Side-chain recognition between an antibody Fv and an actinomycete carrier domain

The surface that this antibody covers on its target, a carrier domain-containing protein from Actinomycetes, consists mainly of a helix and the loop that follows it. The helix exposes leucines and valines between polar and acidic side chains, while the loop mixes hydrophobic residues with arginines and further acids. The structures and the changes in binding described here all come from computation, not experiment.

Target sequence: MTRDQVSAVVRENILAVRPDLDPSEIREDRTMEELGCSSLDRLDVVVGCLDACDLDLRAERLDGVTGIGGLVDALLAGAVRRP

Starting design: VH: EVQLVESGGGLVQPGGSLRLSCAASGFTFSRFDMNWVRQAPGKGLEWVGEILSRRRRGTTHYAESVKGRFTISRDDSKNSLYLQMNSLKTEDTAVYYCARLLPGELLPLINDGDLDPWGQGTTVTVSS VL: DIVMTQTPLSLSVTPGQPASISCKSSQSLVDSDGYTYLNWVLQKPGQSPQRLIYEVSNRLSGVPDRFSGSGSGTDFTLKISRVEAEDVGVYYCMQDLDLTTFGQGTKLEIK

Here is the predicted structure of the unmutated complex.
């Protein structure tokens, strides 16, 4: 997947839990907390993104990921984070 | 609000059968692995088994103590988890909980202390 | 199944004093990527269990910093630096490397 494809996946999953958001507010320099996503919203987004990127829940380490750009980076890196 | 509500517990004789249900709400049920855990009177928690998410084809795994006797299923259209218990033994007497137990790898992004919802439990008593 | 063995099974602690709970697994909880699948769970009286610590030492949000986890491989410890009345309950270590198994539990009481 390309970075643009992964970014679209993240945006789609955020909008699925927060359909009230303007898509232009979903930027890589923002966090899901800043967008008003609850902890349950954030969990749904992460699990949905892993699923859409064909990544196993247990195969990914998301330590230190704090923002939307970081999540995109981690999803692109996928298997590299698991030797 | 995330809720898990168990039902179907009761009194049953050894060798009997019982079906437990767990109604889930407040999250996208089909995306998560689900678990059954039990607690015998005065004892600790014992994991019973799991059923994986829709993407992982609903694969099931069981504790050795129940393998071959218990069957876990899910109906994602009804947000429901089930435990079919056959060939029940007195040692199966317990409170049965359904729970969503998350891998720790996901927790840094979520940063919340209440990430594993459990139901309030349903009591199964196996006795003559 | 991976067997988890806790010691002690019961603790009675004066408020303000430390507590320590040991957990041993029948096999290493470290997978090939170096992740250690060891968690600590608390069941307070009359409540559903709640996770306190994941991957040995990481406290979940809302867990006081008087709780700390340590250990590696097969030997793990949960410490409470100053026990408070709200800490009463049963503490379980829990592995999720291969399926899920709990230790027997350690009941913490205030004396």
């Amino acid at each position: 997947m390309t970075r643009d494809q992964v970014s679209a996946v993240v945006r789609e999953n955020i909008l699925a839990v927060r359909p009230d958001l303007d898509p232009s507010e979903i930027r890589e320099d923002r966090t899901m907390e800043e967008l008003g996503c609850s902890s349950l919203d954030r969990l749904d987004v992460v699990v949905g993104c892993l699923d859409a990127c064909d990544l196993d829940l247990r195969a990914e380490r998301l330590d230190g990921v704090t923002g939307i750009g970081g999540l995109v980076d981690a999803l692109l890196a996928g298997a590299v984070r698991r030797p | 609000e995330v809720q898990l509500v168990e039902s179907g517990g009761g009194l049953v004789q050894p060798g009997g059968s019982l079906r437990l249900s767990c109604a889930a709400s407040g999250f996208t049920f089909s995306r998560f692995d689900m678990n059954w855990v039990r607690q015998a009177p005065g004892k600790g928690l014992e994991w019973v088994g799991e059923i994986l998410s829709r993407r992982r084809r609903g694969t099931t795994h069981y504790a050795e103590s129940v393998k071959g006797r218990f069957t876990i299923s899910r109906d994602d259209s009804k947000n429901s988890l089930y435990l079919q218990m056959n060939s029940l033994k007195t040692e199966d007497t317990a409170v049965y909980y359904c729970a969503r137990l998350l891998p720790g790898e996901l927790l840094p992004l979520i940063n919340d202390g209440d990430l594993d919802p459990w139901g309030q439990g349903t009591t199964v008593t196996v006795s003559s | 199944d991976i067997v988890m063995t806790q010691t002690p099974l019961s603790l009675s602690v004066t408020p303000g004093q430390p507590a320590s709970i040991s957990c041993k697994s029948s096999q290493s909880l470290v997978d090939s990527d170096g992740y250690t699948y060891l968690n600590w769970v608390l069941q307070k009286p009359g409540q559903s269990p709640q996770r306190l610590i994941y991957e040995v030492s990481n406290r979940l949000s809302g867990v006081p910093d008087r709780f700390s986890g340590s250990g590696s491989g097969t030997d793990f410890t949960l410490k409470i630096s100053r026990v408070e009345a709200e800490d009463v309950g049963v503490y379980y270590c829990m592995q999720d490397l291969d399926l899920t198994t709990f230790g027997q539990g350690t009941k913490l009481e205030i004396k």

Binder residues are labelled heavy or light and are numbered sequentially along each chain, not by an antibody scheme. At the start, heavy F32, L102, L109 and I110 cover the hydrophobic patch around target L43, V46 and V47. Arginines of CDR-H2 meet target D51, D54 and D56, while light D96 and E55 pair with target R58 and R61, respectively.

1. Applied to the starting design, heavy R31H and light Y37Q are predicted to be about neutral for binding. In CDR-H1, heavy R31 hydrogen-bonds to target N13 and the backbone of D44 and lies against V47 and G48; histidine keeps only the V47 contact. Light residue 37 grazes target R58 in either form. The pose shifts, and new hydrogen bonds from heavy T28 and E105 may offset the losses. The starting design is retained.

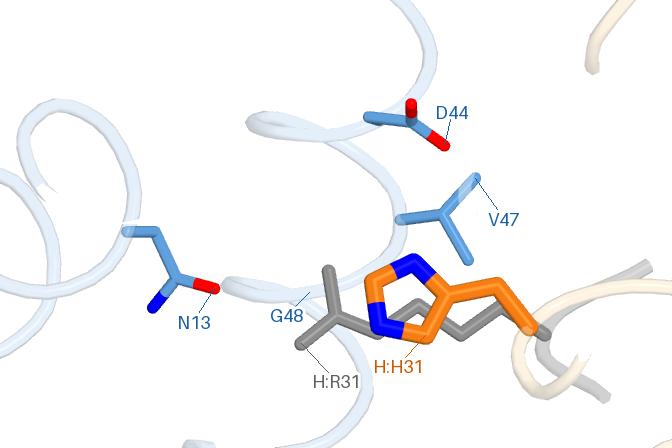
Heavy R31H is shown with target N13, D44, V47 and G48, with the old side chain gray, the new one orange and target residues blue. Each close-up shows one of several predicted models, with close polar atoms joined by dashes; the discussion ignores those that don't recur across predictions.

2. Introduce heavy L102V and light Y35E, and the result is a decline in predicted binding. The original side chains rest against target L43 and R61, respectively. The variant yields no reliable pose, so its contacts are unknown, although trimming either packing surface could be responsible.

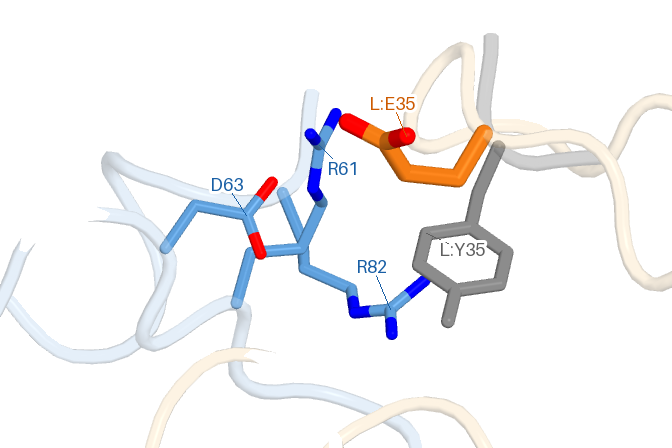
Light Y35E, laid onto the earlier design's pose, is shown with target R61, D63 and R82.

3. With heavy T28Y and L106M, binding is expected to be compromised. Heavy T28 only brushes target D44, whereas heavy L106 in CDR-H3 lies against target L57. This variant cannot be placed with confidence either, and the effects of the larger ring and the more flexible methionine cannot be separated.

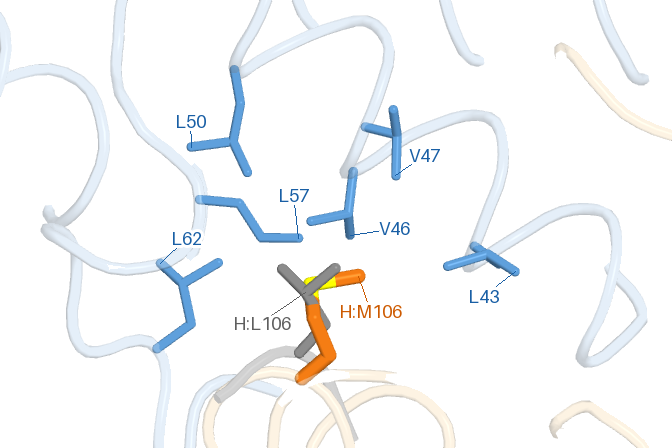
Heavy L106M is shown with target L43, V46, V47, L50, L57 and L62.

4. The heavy E105S and D116G changes are roughly neutral for modelled binding. Heavy E105 skims the target loop, whereas serine hydrogen-bonds to the backbone of target E60 and touches R61. Heavy residue 116 has no lasting contact in either form. The added contacts bring no clear advantage, and the pair is not kept.

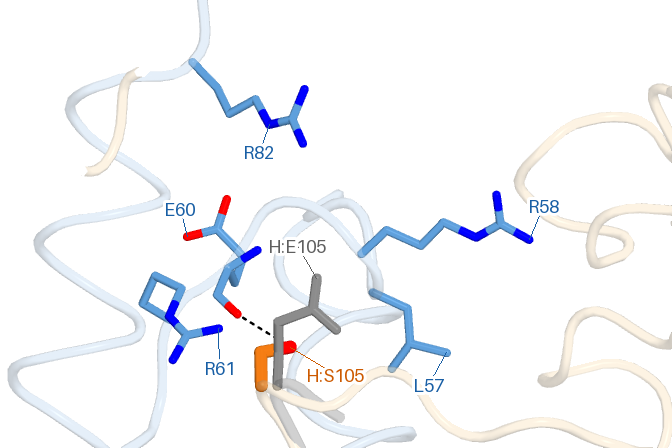
Heavy E105S is shown with target L57, R58, E60 and R61.

5. In terms of predicted binding, heavy N111K and light L97P make the binder superior to the starting design. Heavy residue 111 gives up a glancing contact with target R42, and light residue 97 has no steady contact before or after. Elsewhere, heavy L115 settles against target L40 and light Y37 hydrogen-bonds to target R61, suggesting an indirect effect through loop shape. Both substitutions are carried forward.

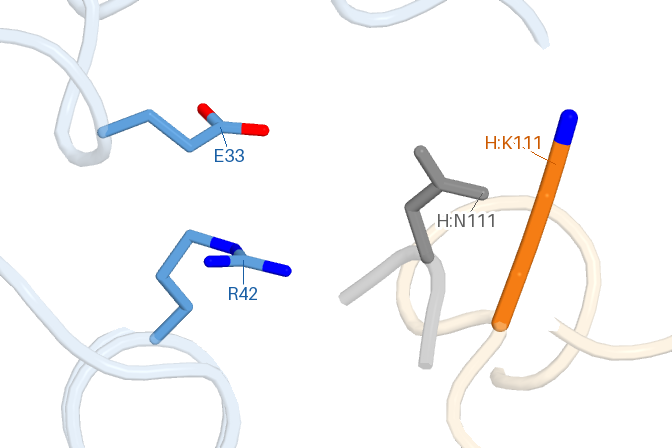
Heavy N111K is shown with target E33 and R42.

6. Applied to the best design so far, heavy R57G and E105Q favor computed binding. Heavy residue 57, in CDR-H2, has no stable target partner in either form. Heavy E105 lies against target R58 and R61; glutamine stays against R58 and hydrogen-bonds to its backbone. An amide can donate a hydrogen bond where a carboxylate cannot, which may help, though neither substitution is tested alone. Both are kept, despite lost packing on target D54 and D63.

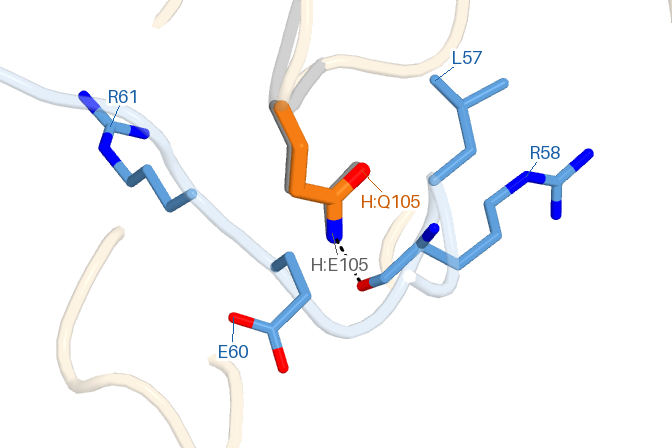
Heavy E105Q is shown with target L57, R58, E60 and R61.

7. Introduce heavy L102G, and predicted binding declines. This CDR-H3 leucine covers target L43, which glycine cannot reach, and light Y35 also loses a hydrogen bond to target D63. New contacts with target D44 and V46 do not compensate. Lost hydrophobic packing is the likely cause, consistent with the earlier variant containing valine here.

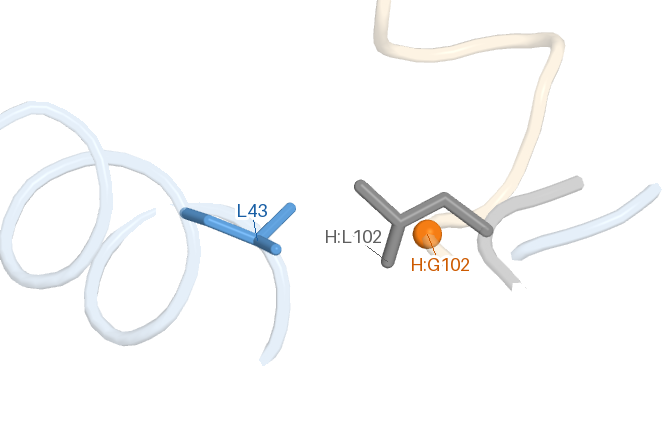
Heavy L102G is shown with target L43.

8. With light P97F, binding is expected to improve. The CDR-L3 proline has no steady contact, and phenylalanine only grazes target R58, so the benefit is probably indirect. Heavy L109 gains a backbone hydrogen bond to target R42, and heavy P108 and I110 meet target D63 and S39. These gains apparently outweigh the loss of target R58's salt bridges to heavy D33 and E50 and its hydrogen bond to heavy Q105. The phenylalanine is carried forward.

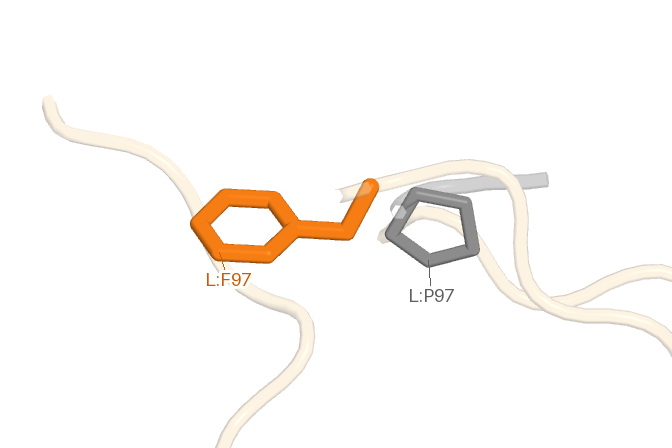
Light P97F is shown with no target residue near enough to be drawn.

9. The heavy T28A and L109V changes greatly hurt predicted binding. Alanine loses the threonine's hydrogen bond to target D44. Valine still touches target V46, L62 and V65, but the backbone bond to R42 disappears, perhaps because the shorter, branched side chain seats the loop differently. Either loss could contribute.

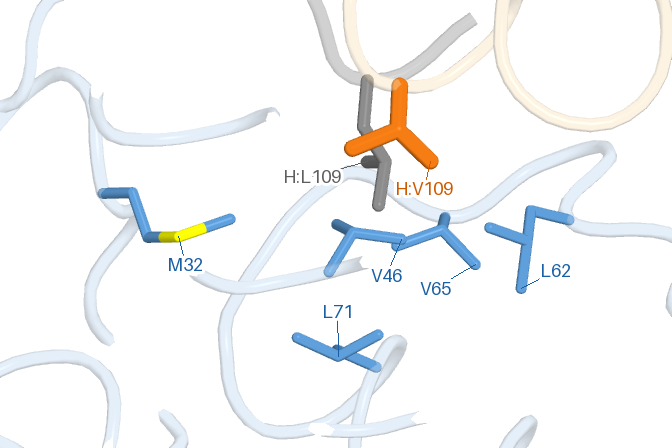
Heavy L109V is shown with target M32, V46, L62, V65 and L71.

10. In terms of modelled binding, heavy D33N makes the binder inferior to the best design so far. The CDR-H1 aspartate only brushes target L57, and asparagine has no steady contact. Heavy R56 and I110 lose their packing on target L57 and S39. Since the substitution mainly removes charge, the acid may help organize the neighboring loops.

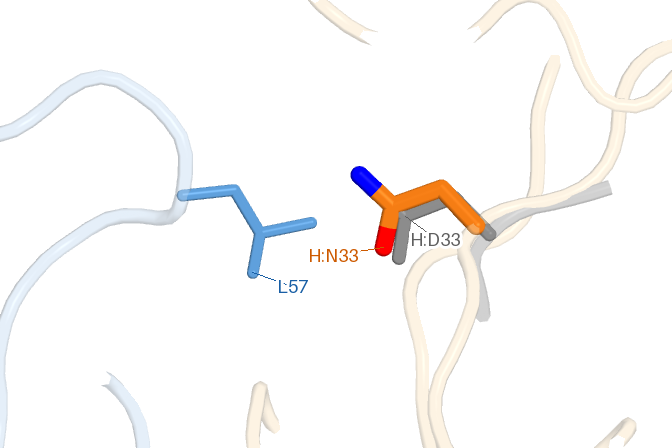
Heavy D33N is shown with target L57.

11. Applied to the best design so far, heavy D33F and light G34Q strongly disfavor predicted binding. The phenylalanine rests against target L57, while glutamine loses the glycine's faint contact with target R61. Heavy R56 and I110 lose the same contacts as with asparagine at heavy position 33, again suggesting a supporting role for the aspartate that a direct hydrophobic contact does not replace.

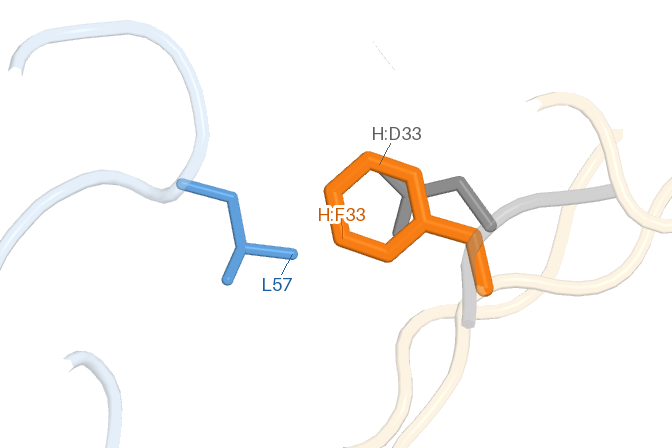
Heavy D33F is shown with target L57.

12. Introduce heavy G26W and P103M, and computed binding falls steeply. Heavy residue 26 still only grazes target L40, and heavy residue 103 still lies against target L57 and R58. Elsewhere, heavy V2 leaves target L40 and heavy R56 leaves target D51 and L57. Glycine and proline have unusual backbone preferences, so replacing them may disturb loop shape.

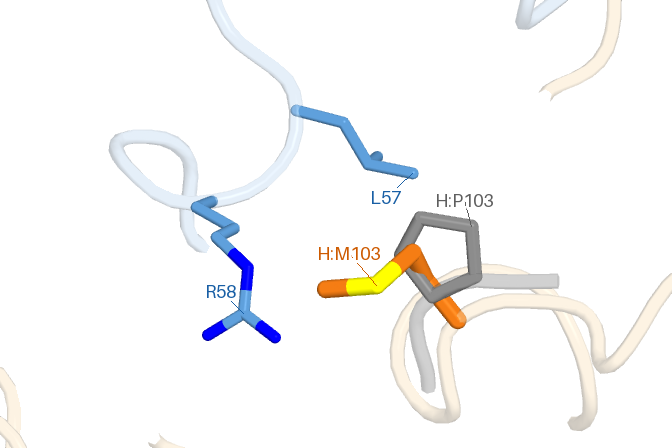
Heavy P103M is shown with target L57 and R58.

13. With heavy D112R and light Y37R, binding is expected to be compromised. Heavy residue 112 loses its backbone hydrogen bond to target S39. Light residue 37 trades packing on target R58 for a hydrogen bond to its backbone, but brings positive charge close to both R58 and R61. Repulsion plausibly adds to the cost.

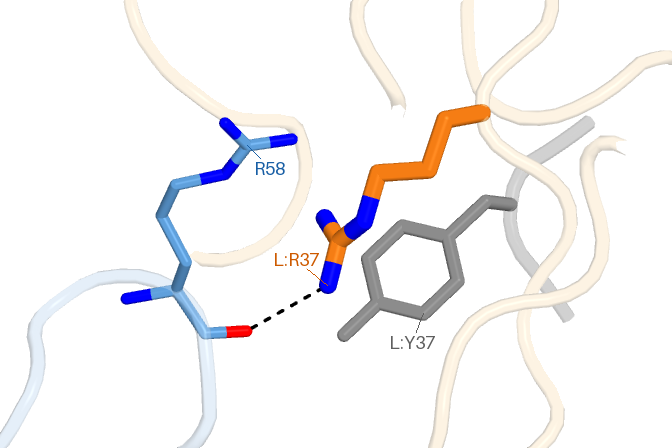
Light Y37R is shown with target R58.

14. The heavy T28I and R31F changes severely hurt predicted binding. Isoleucine contacts target V17 and D44, still bonding to the latter through its own backbone. Phenylalanine lies against target D44 and G48 but loses the arginine's hydrogen bond. The CDR-H2 salt bridges to target D51 and D54 also vanish, and added hydrophobic contact seems a poor exchange along this acidic edge.

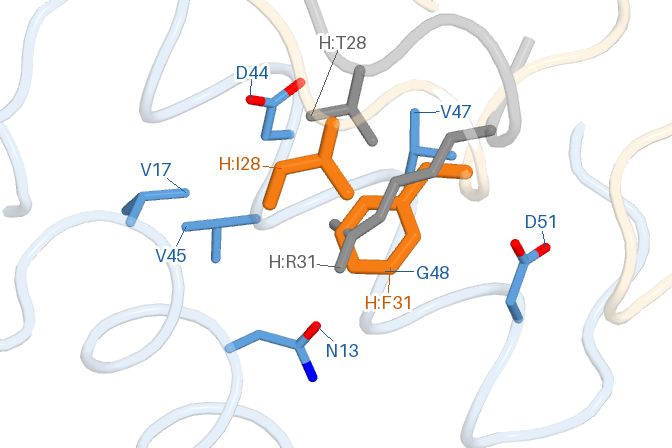
Heavy R31F and T28I are shown with target N13, V17, D44, V47, G48 and D51.

15. In terms of computed binding, heavy P108R and G113D leave the binder inferior to the best design so far. Proline lies against target L62 and D63; arginine keeps only D63, adding a salt bridge. Heavy residue 113 has no lasting contact either way. An altered CDR-H3 shape, with contacts lost at target D54, L57 and R58, may outweigh the new ion pair.

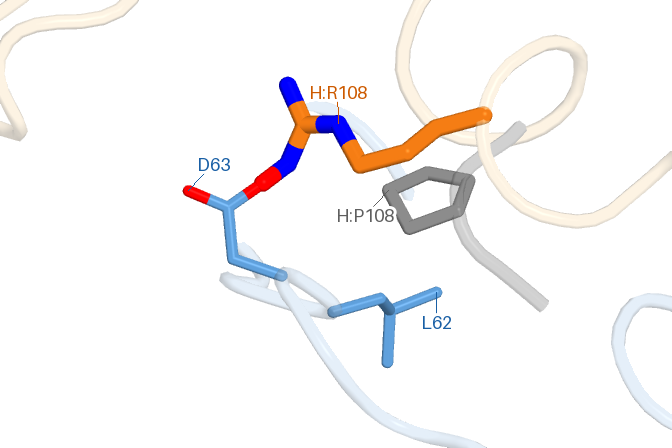
Heavy P108R is shown with target L62 and D63.

16. Applied to the best design so far, heavy R56G and I110E strongly disfavor modelled binding. Glycine gives up the salt bridge to target D51 and the packing on L57. Glutamate merely brushes target S39, losing the isoleucine's contact with L43 and backbone bond to R42. A carboxylate probably suits this hydrophobic site poorly, though the two losses cannot be separated.

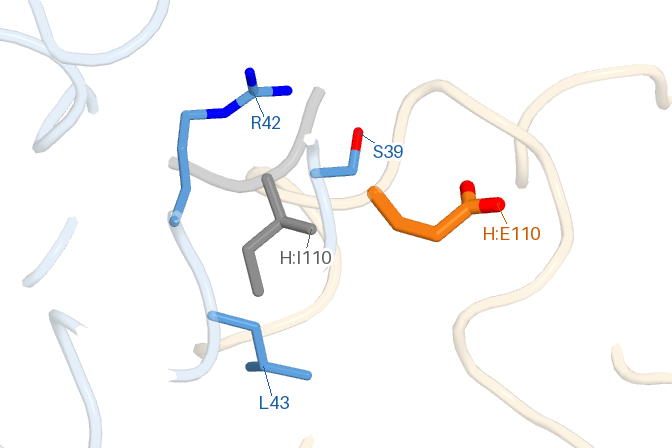
Heavy I110E is shown with target S39, R42 and L43.

17. Introduce heavy R31Y and G113D, and the result is a large decline in predicted binding. Tyrosine lies against target V47 and G48 but lacks the arginine's bond to the D44 backbone, and heavy R56 loses its partners. Heavy residue 113 still has no steady contact. The pattern resembles that with phenylalanine at heavy position 31, although the aspartate may share the blame.

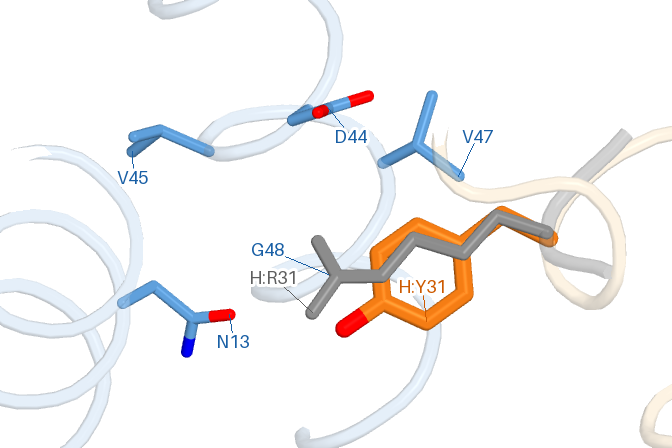
Heavy R31Y is shown with target N13, D44, V45, V47 and G48.

18. With heavy Q105Y, binding is expected to be much weaker. Glutamine rests against target R58, whereas tyrosine hydrogen-bonds to the backbones of target L57 and E60 and touches R61 and L62. Meanwhile, heavy R56 loses its salt bridge, heavy P108 leaves target D63 and heavy L109 loses its bond to target R42. The bulky ring appears to win local contacts at the expense of the wider fit.

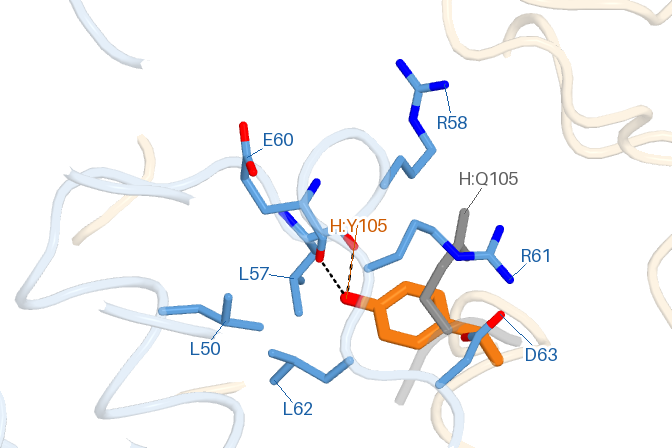
Heavy Q105Y is shown with target L57, R58, E60, R61, L62 and D63.

The best design overall is variant 8, which carries heavy R57G, E105Q and N111K and light L97F relative to the start. It is predicted to bind far better than the starting design, with moderate confidence in the modelled interface.

Final design: VH: EVQLVESGGGLVQPGGSLRLSCAASGFTFSRFDMNWVRQAPGKGLEWVGEILSRRRGGTTHYAESVKGRFTISRDDSKNSLYLQMNSLKTEDTAVYYCARLLPGQLLPLIKDGDLDPWGQGTTVTVSS VL: DIVMTQTPLSLSVTPGQPASISCKSSQSLVDSDGYTYLNWVLQKPGQSPQRLIYEVSNRLSGVPDRFSGSGSGTDFTLKISRVEAEDVGVYYCMQDFDLTTFGQGTKLEIK

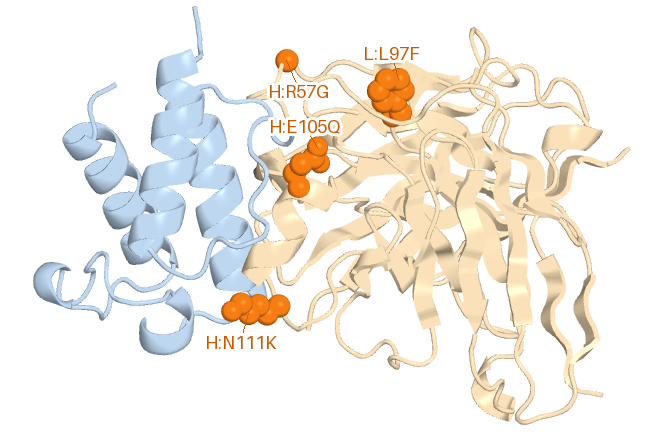
The final complex is shown with the target pale blue, the binder pale orange and the side chains that differ from the start as orange spheres.

The predictions favor a hydrophobic center: heavy L102 and I110 on target L43, heavy F32 on target L43 and V47, and heavy L109 among target V46, L62 and V65, with the CDR-H3 backbone bonded to target R42 and S39. Around it they favor complementary polar groups. Heavy T28 and R31 hydrogen-bond to target D44, heavy R55 and R56 meet target D54 and D51, and light D96 and E55 retain their pairing with target R58 and R61. Glutamine at heavy 105 fits beside the target loop, while aspartate at heavy 33 and phenylalanine at light 97 seem to help indirectly.

The predictions argue against shortening or charging the central hydrophobic residues, placing large aromatic rings at heavy 31 or 105, adding positive charge beside the target's loop arginines, and replacing the CDR-H3 prolines. Most of these cautions rest on paired substitutions. Across the series, a new local contact counts for little in predicted binding when established contacts elsewhere are lost and the central ones gain nothing.